Antibody edits against a halobacterial cupin

A phenylalanine on an acidic loop is the most distinctive residue of this site on a cupin domain-containing protein from Halobacteria. The binder is an antibody Fv. All structures and changes in binding here are computed predictions, untested by experiment.

Target sequence: MAEDFAVVDLEDIDQESFPESGLLHRKLTHALGCTELRVNSITLEPGQATAPHAHERQEEVYVALDGGHVQIGESIHDVAPGGVVRIGPDPTRSIRNESTDTLQTWLLFGAPPVGTIEDFGEYTMPDG

Starting design: VH: EVQLVESGGGLVQPGGSLRLSCAASGFTFSDALMNWVRQAPGKGLEWVGQIRSKAYDYTTHYAESVKGRFTISRDDSKNSLYLQMNSLKTEDTAVYYCARLQEENDEIYLYWGQGTTVTVSS VL: DIVMTQTPLSLSVTPGQPASISCKSSQSVVFGYDYSGMNWVLQKPGQSPQRLIYEIIKRDSGVPDRFSGSGSGTDFTLKISRVEAEDVGVYYCMQILRGLTFGQGTKLEIK

A model of the two together, with the target as the first chain:
């Protein structure tokens, strides 16, 4: 039948490093063939965090595969392994690895996918 | 494949008006953020402004050098981008390009048209 | 507004020698955690501009490996390890986070 699905193992997806932050990530959106979602993973080394940011339109869901912490606005939330976080567009968010010796991987889902790929104004940064 | 074709350039007197068009194909235009960029003879590239998609209410932003004189608009049913230029000055003489960023296979590409020439001269 | 400041504005290089161009942005050009908005563009004589480097370090399709990008924070560099005759033109750094803002350009010429 038509191949309107995909199955991927994260270990089979190329892991890249962002040039400035050094954060390890995998781009899953096109690997899965998504049209209505953005899907990525980020792996944080001990002490790493994502840059705080917000969105204009995109709702996000994060899954803490290994557990971790997420800062939402001024609050920091401890998330158990397999824990799920939904974040509307407006709150500033930052995932962080506050451990001393473990890697933490998160899956990140966003919808609608509009703007975030081809309109970088979707992201709102605290300093500008 | 992505194609952007500018038109409407010409010779105009200072203080005059001119309307540029950009015909787009090879992508879903209604989802795209579109830009105008210009280059004066012998000078560098200068961003003119942008218009966001319908999803972002067609919000526009302009460089200070053109704010209040230029208006960017679009017609998604015609896959067309427009630049209305009023109160033209000699320093507006340039080749005008429409441009966009497009994601292909998890990579972001910048596409440009071939440009249309505007000459503002008395 | 994000201002991109480029140095030098002009560069004259003997063929086969390296070249280096610096760019400084007035603020960070990273959006979220997924993508850097730092790009390098080349405009060859008589041609439309073409992208060379995106995400600080990534070469666009068809760009020779003698071109490399580097940098972090607000300081970025384009290097050409061995300049060739076809490399002549004007190089611009560019950010894509807020509009498409360009540096002043660096004209590369062959001695």
């Amino acid at each position: 039948m038509a191949e309107d699905f995909a199955v991927v193992d994260l270990e089979d997806i190329d892991q890249e490093s962002f040039p400035e932050s050094g954060l390890l990530h995998r781009k899953l959106t096109h690997a899965l063939g998504c049209t209505e979602l953005r899907v990525n993973s980020i792996t944080l080394e001990p002490g790493q965090a994502t840059a705080p940011h917000a969105h204009e339109r995109q709702e996000e869901v994060y899954v803490a595969l290994d557990g971790g912490h997420v800062q939402i606005g001024e609050s920091i939330h401890d998330v158990a392994p397999g824990g799920v976080v939904r974040i509307g567009p407006d709150p500033t968010r930052s995932i962080r690895n506050e451990s001393t010796d473990t890697l933490q991987t998160w899956l990140l889902f966003g919808a609608p996918p509009v703007g975030t790929i081809e309109d970088f104004g979707e992201y709102t940064m605290p300093d500008g | 494949e992505v194609q952007l074709v500018e038109s409407g350039g010409g010779l105009v007197q200072p203080g005059g008006s001119l309307r540029l068009s950009c015909a787009a194909s090879g992508f879903t235009f209604s989802d795209a953020l579109m830009n105008w960029v210009r280059q004066a003879p012998g000078k560098g590239l200068e961003w003119v402004g942008q218009i966001r998609s319908k999803a972002y209410d067609y919000t526009t932003h302009y460089a200070e050098s053109v704010k209040g004189r230029f208006t960017i608009s679009r017609d998604d049913s015609k896959n067309s981008l427009y630049l209305q230029m009023n109160s033209l000055k000699t320093e507006d003489t340039a080749v005008y390009y429409c441009a966009r960023l497009q994601e292909e296979n998890d990579e972001i590409y910048l596409y440009w048209g071939q440009g249309t020439t505007v000459t503002v001269s008395s | 507004d994000i201002v991109m400041t480029q140095t030098p504005l002009s560069l004259s290089v003997t063929p086969g020698q390296p070249a280096s161009i610096s760019c400084k942005s007035s603020q960070s050009v990273v959006f979220g955690y997924d993508y850097s908005g730092m790009n390098w563009v080349l405009q060859k004589p008589g041609q439309s501009p073409q992208r060379l480097i995106y995400e600080i370090i990534k070469r666009d399709s068809g760009v020779p490996d003698r071109f490399s990008g580097s940098g972090s924070g607000t300081d970025f560099t384009l290097k050409i390890s061995r300049v060739e005759a076809e490399d002549v033109g004007v190089y611009y750094c560019m950010q894509i986070l807020r509009g498409l803002t360009f540096g002043q350009g660096t004209k590369l010429e062959i001695k």

H: and L: mark the binder's heavy and light chains, and residues without a prefix are the target's. Numbering runs sequentially along each chain.

Step 1. What does L:p.Asp34Phe + L:p.Leu97Lys + L:p.Arg98Phe do? In CDR-L1, L:Asp34 touches Phe18 and hydrogen-bonds to Tyr123. In CDR-L3, L:Leu97 rests on Phe120 and L:Arg98 hydrogen-bonds to the Gly128 backbone.

Result: The trio is expected to enhance affinity and is kept. The pose shifts, with L:Phe34 settling against Phe18, His25, Asn40 and Ile42, L:Phe98 meeting Phe120, and L:Lys97 grazing Ile117 and Phe120. H:Arg52 trades its salt bridges for a hydrogen bond to the Glu118 backbone. Aromatic packing probably helps, though no edit can be credited alone.

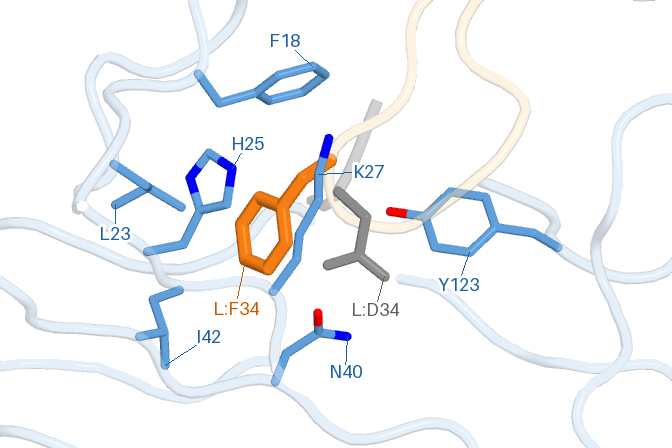
L:p.Asp34Phe, old side chain gray and new orange, with target residues including Phe18, His25 and Ile42 in blue. Dashes in these pictures mark polar contacts in a single prediction; the description keeps to bonds found in a majority of the models.

Step 2. What about L:p.Phe31Met, where the CDR-L1 ring now lies against Thr116 and Ile117?

Result: This edit is expected to enhance affinity and carries forward. Methionine keeps the same partners, while H:Tyr56 gains a hydrogen bond to the Gly115 backbone and H:Glu103 bonds to Thr116. A flexible side chain may let this target loop sit more snugly.

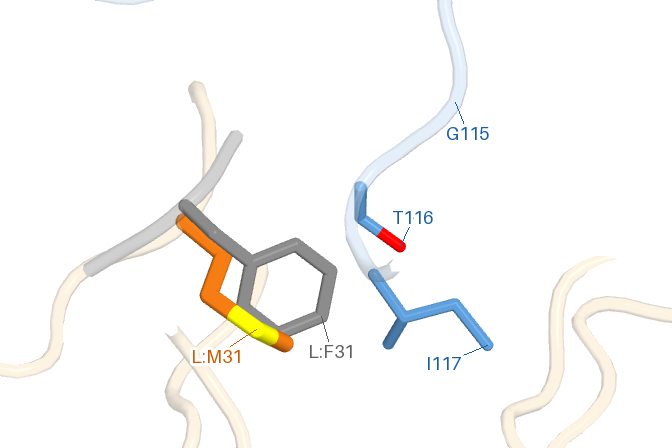
L:p.Phe31Met beside Gly115, Thr116 and Ile117.

Step 3. How does H:p.Ala55Tyr + L:p.Met31Pro + L:p.Tyr33Pro fare? H:Ala55 in CDR-H2 has no lasting partner, and L:Met31 touches Thr116 and Ile117. L:Tyr33 hydrogen-bonds to His53 and Tyr62 and lies against His53, Glu60 and Leu108.

Result: The set is expected to reduce affinity greatly and is dropped. No reliable pose emerges. The prolines may distort CDR-L1, but the new tyrosine could also contribute.

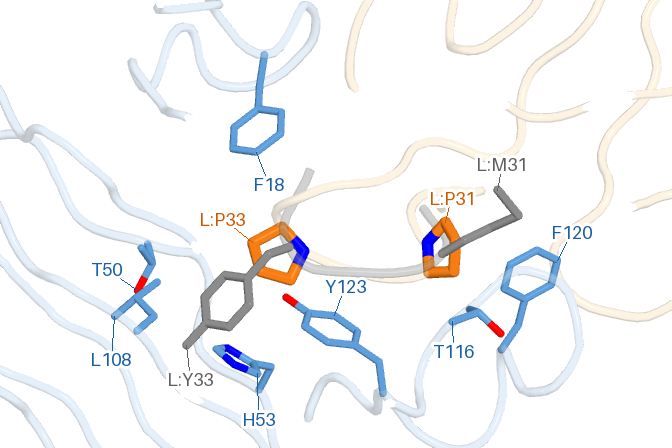
L:p.Met31Pro + L:p.Tyr33Pro with His53, Leu108 and Thr116.

Step 4. What follows from L:p.Ser36Lys, at a CDR-L1 serine that just brushes Phe18 and Glu20?

Result: Sharply reduced affinity is expected, so serine stays. The complex cannot be modelled with confidence. Perhaps a long, charged side chain lacks room here.

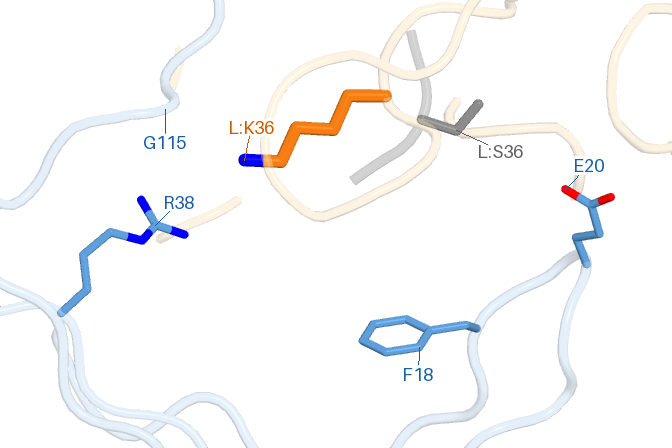
L:p.Ser36Lys with Phe18, Glu20 and Arg38.

Step 5. H:Leu33 in CDR-H1 sits against Ile117 and Glu118. What happens with H:p.Leu33Tyr?

Result: Tyrosine is expected to reduce affinity greatly and is set aside. It contacts Glu118 and Phe120 but leaves Ile117, and backbone-mediated hydrogen bonds with Gly115, Thr116 and Glu118 disappear. The ring probably displaces the loop.

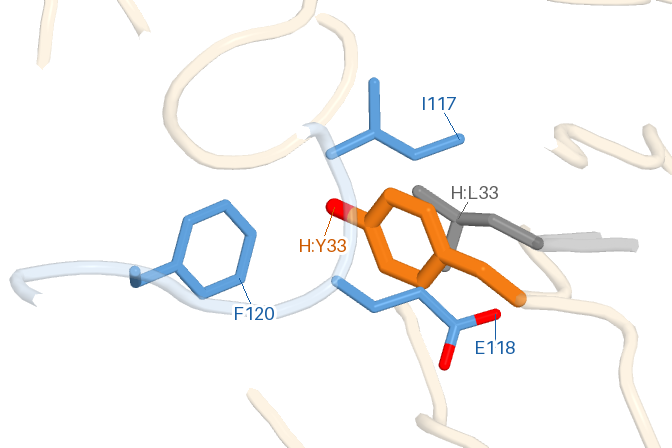
H:p.Leu33Tyr beside Ile117, Glu118 and Phe120.

Step 6. And H:p.Leu33Phe, at that same contact with Ile117 and Glu118?

Result: This too is expected to reduce affinity steeply, and leucine remains. The ring touches Glu118 and Asp119, losing Ile117, while H:Ser53 stops bonding to Glu118. Since both aromatics fare poorly, bulk is a likelier cause than tyrosine's hydroxyl.

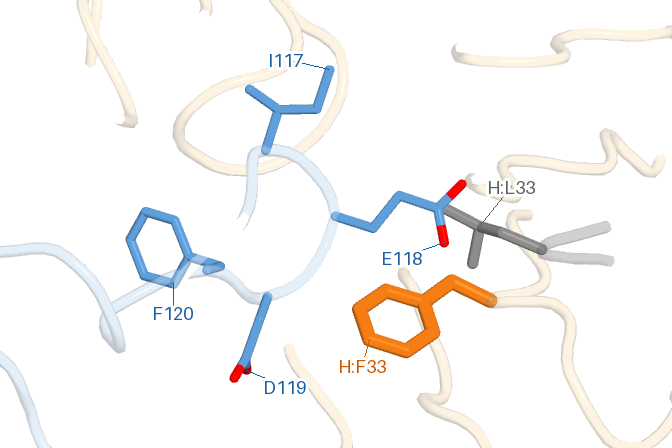
H:p.Leu33Phe beside Ile117, Glu118 and Asp119.

Step 7. What comes of L:p.Tyr33Asp + L:p.Asp60Glu? L:Tyr33 reaches His53, Glu60, Tyr62 and Leu108, whereas L:Asp60 in CDR-L2 makes no persistent contact.

Result: The pair is expected to enhance affinity and joins the best design so far. L:Asp33 keeps the His53 hydrogen bond, and L:Glu60 still lacks a partner. L:Val30 gains Met125, and the L:Phe34 backbone bonds to Lys27. Those additions may help, but the contacts do not fully explain the gain, since L:Asp33 lies near the similarly charged Glu60 of the target.

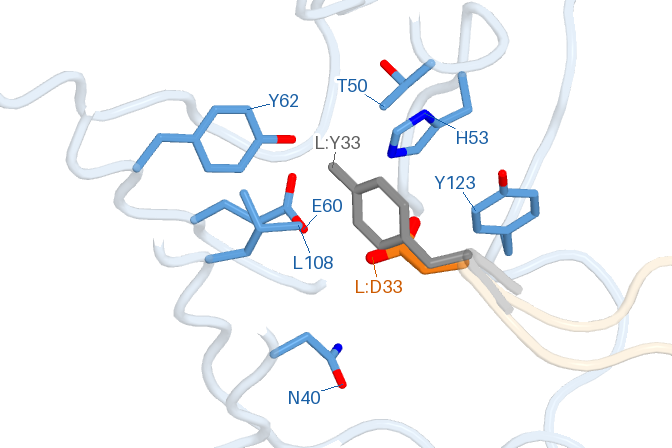
L:p.Tyr33Asp with His53, Glu60, Tyr62 and Leu108.

Step 8. What is the effect of H:p.Leu33Asp + H:p.Tyr56Lys + L:p.Val30Ile? H:Leu33 touches Ile117 and Glu118. H:Tyr56 in CDR-H2 lies along Glu118 and Asp119, hydrogen-bonding to Asp119 and the Gly115 backbone. L:Val30 in CDR-L1 meets Glu20, Tyr123 and Met125.

Result: Affinity is expected to be much reduced, and none is kept. H:Lys56 forms a salt bridge with Asp119, but H:Asp33 hardly reaches the target, L:Ile30 loses Met125, and H:Ser53 releases Glu118. Replacing leucine with an acid beside an acidic loop is one plausible cost.

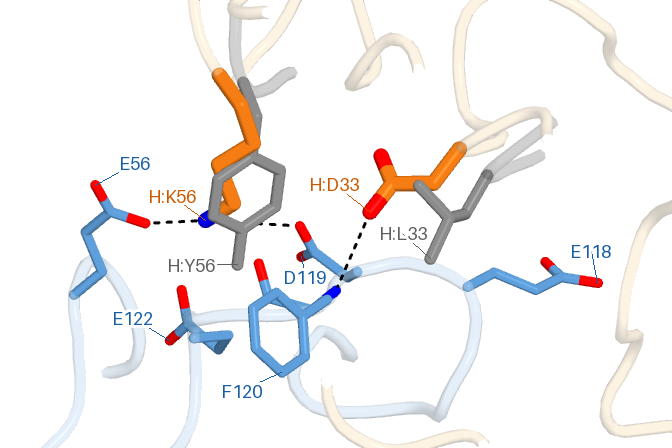
H:p.Leu33Asp + H:p.Tyr56Lys near Glu118, Asp119 and Phe120, with the old binder overlaid on the new pose.

Step 9. Where does L:p.Phe34Asp + L:p.Tyr35Pro lead? L:Phe34 covers Phe18, His25, Asn40 and Ile42, and its neighbor L:Tyr35 touches Lys27 and Thr116.

Result: These edits are expected to reduce affinity greatly and are discarded. No dependable pose is found. Lost aromatic packing, a backbone constrained by proline, or both could be responsible.

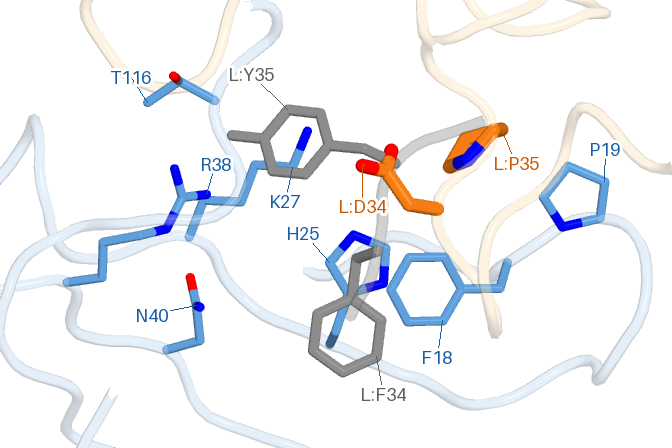
L:p.Phe34Asp + L:p.Tyr35Pro with Phe18, His25, Lys27 and Thr116.

Step 10. L:Asp33 bonds to His53, and L:Ile96 in CDR-L3 rests on Ile117. What does L:p.Asp33Tyr + L:p.Ile96Phe bring?

Result: It is expected to reduce affinity, leaving the best design so far unchanged. Tyrosine regains Tyr62 and Leu108, but L:Phe96 only skims Phe120, and the L:Phe34 bond to Lys27 goes. Losing that bond or the Ile117 contact may outweigh the added packing.

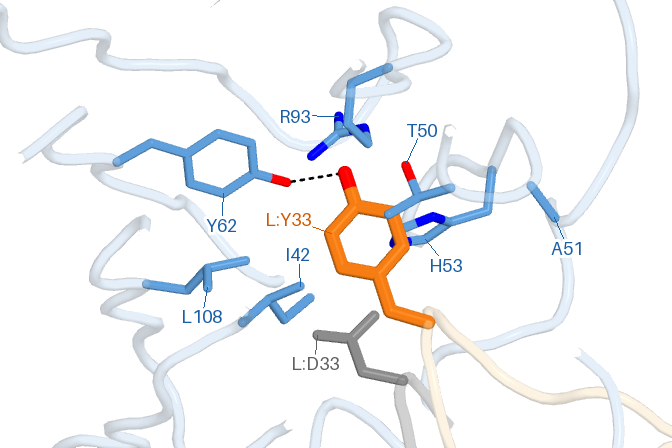
L:p.Asp33Tyr with Ile42, His53, Tyr62 and Leu108.

Step 11. How about H:p.Arg52Ser + L:p.Gln27Arg + L:p.Ile56Tyr? H:Arg52 in CDR-H2 bonds to the Glu118 backbone, L:Gln27 in CDR-L1 grazes Phe120, and L:Ile56 in CDR-L2 contacts Pro19 and Glu20.

Result: A large reduction in affinity is expected, so the set is dropped. H:Ser52 scarcely reaches Glu118, L:Arg27 finds no stable partner, and L:Tyr56 retains only Pro19. A looser hold on Glu118 may contribute, though the effects are entangled.

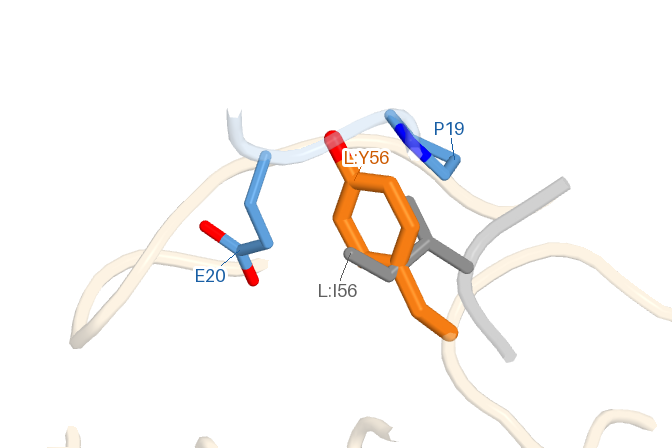
L:p.Ile56Tyr beside Pro19 and Glu20.

Step 12. What does H:p.Arg52Asp do on its own, replacing the arginine bonded to the Glu118 backbone?

Result: Aspartate is expected to reduce affinity severely, and arginine stays. The new residue has no consistent contact, and the H:Ser53 backbone bond to Glu118 and the H:Tyr56 bond to Asp119 vanish. Together with the serine variant, this suggests the acidic loop prefers a long, positive hydrogen-bond donor.

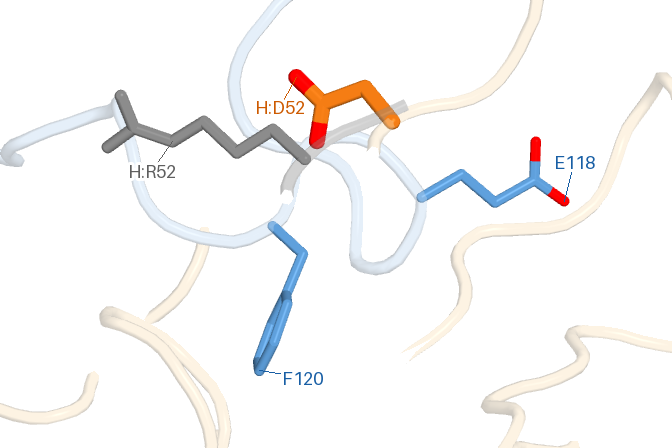
H:p.Arg52Asp with Glu118 and Phe120.

Step 13. H:Gln102 in CDR-H3 lightly touches Ile117. How does H:p.Gln102Met compare?

Result: It is expected to reduce affinity greatly and is not retained. Methionine brushes Glu118, and H:Arg52 gains a salt bridge with Asp119, but CDR-L1 loses its hydrogen bonds to His53 and Lys27. The harm may be indirect, through the seating of the loops.

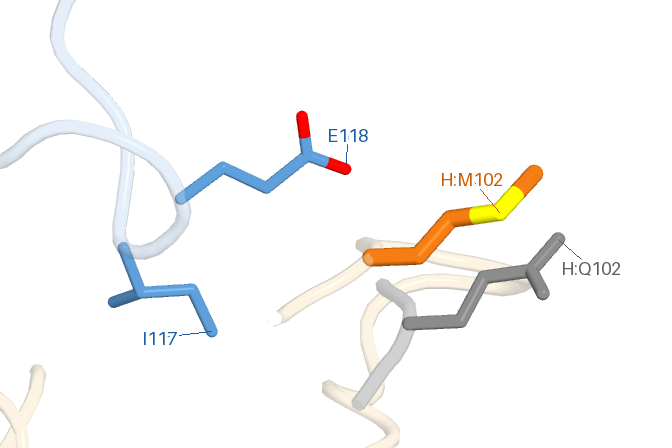
H:p.Gln102Met beside Ile117 and Glu118.

Step 14. What of H:p.Leu101Ile, at a CDR-H3 leucine in marginal contact with Ile117?

Result: Strongly reduced affinity is expected, and leucine is kept. With no trustworthy pose, contacts cannot explain this. Branching nearer the backbone might reshape CDR-H3.

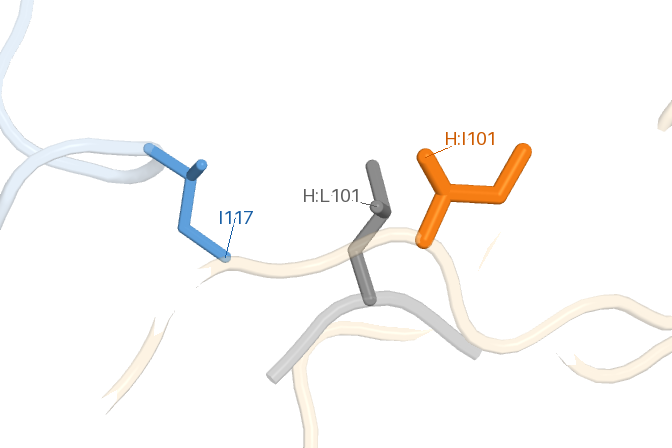
H:p.Leu101Ile near Ile117, with the variant overlaid on the earlier design's pose.

The overall best design comes from step 7 and is expected to enhance affinity greatly over the start. It carries L:p.Phe31Met + L:p.Tyr33Asp + L:p.Asp34Phe + L:p.Asp60Glu + L:p.Leu97Lys + L:p.Arg98Phe.

Final design: VH: EVQLVESGGGLVQPGGSLRLSCAASGFTFSDALMNWVRQAPGKGLEWVGQIRSKAYDYTTHYAESVKGRFTISRDDSKNSLYLQMNSLKTEDTAVYYCARLQEENDEIYLYWGQGTTVTVSS VL: DIVMTQTPLSLSVTPGQPASISCKSSQSVVMGDFYSGMNWVLQKPGQSPQRLIYEIIKRESGVPDRFSGSGSGTDFTLKISRVEAEDVGVYYCMQIKFGLTFGQGTKLEIK

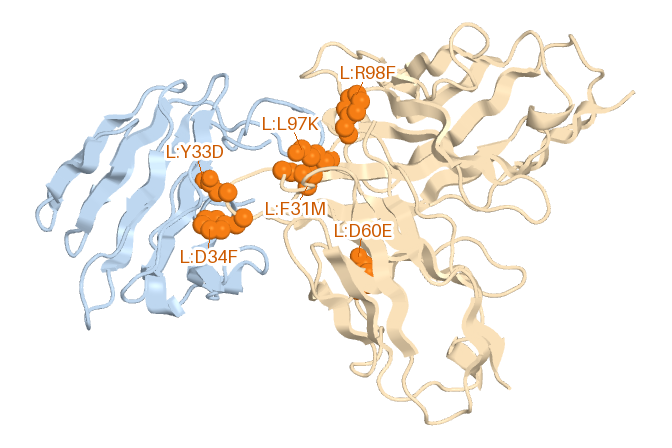
The final complex, target pale blue and binder pale orange, with side chains that differ from the start as orange spheres.

What does this target want from a binder? Along the loop from Gly115 to Phe120, the predictions favor nonaromatic hydrophobic side chains against Ile117 (H:Leu33, L:Met31, L:Ile96) and hydrogen-bond donors in CDR-H2 (H:Arg52, H:Ser53, H:Tyr56). They also favor aromatic L:Phe34 on the Phe18 patch, L:Phe98 on Phe120 and small, polar L:Asp33 by His53, though these were tested only in combinations. They disfavor rings in place of H:Leu33, short replacements for H:Arg52, lysine in place of L:Ser36 and, tentatively, prolines in CDR-L1. They also favor leaving H:Leu101 and H:Gln102 alone, however little these touch the target.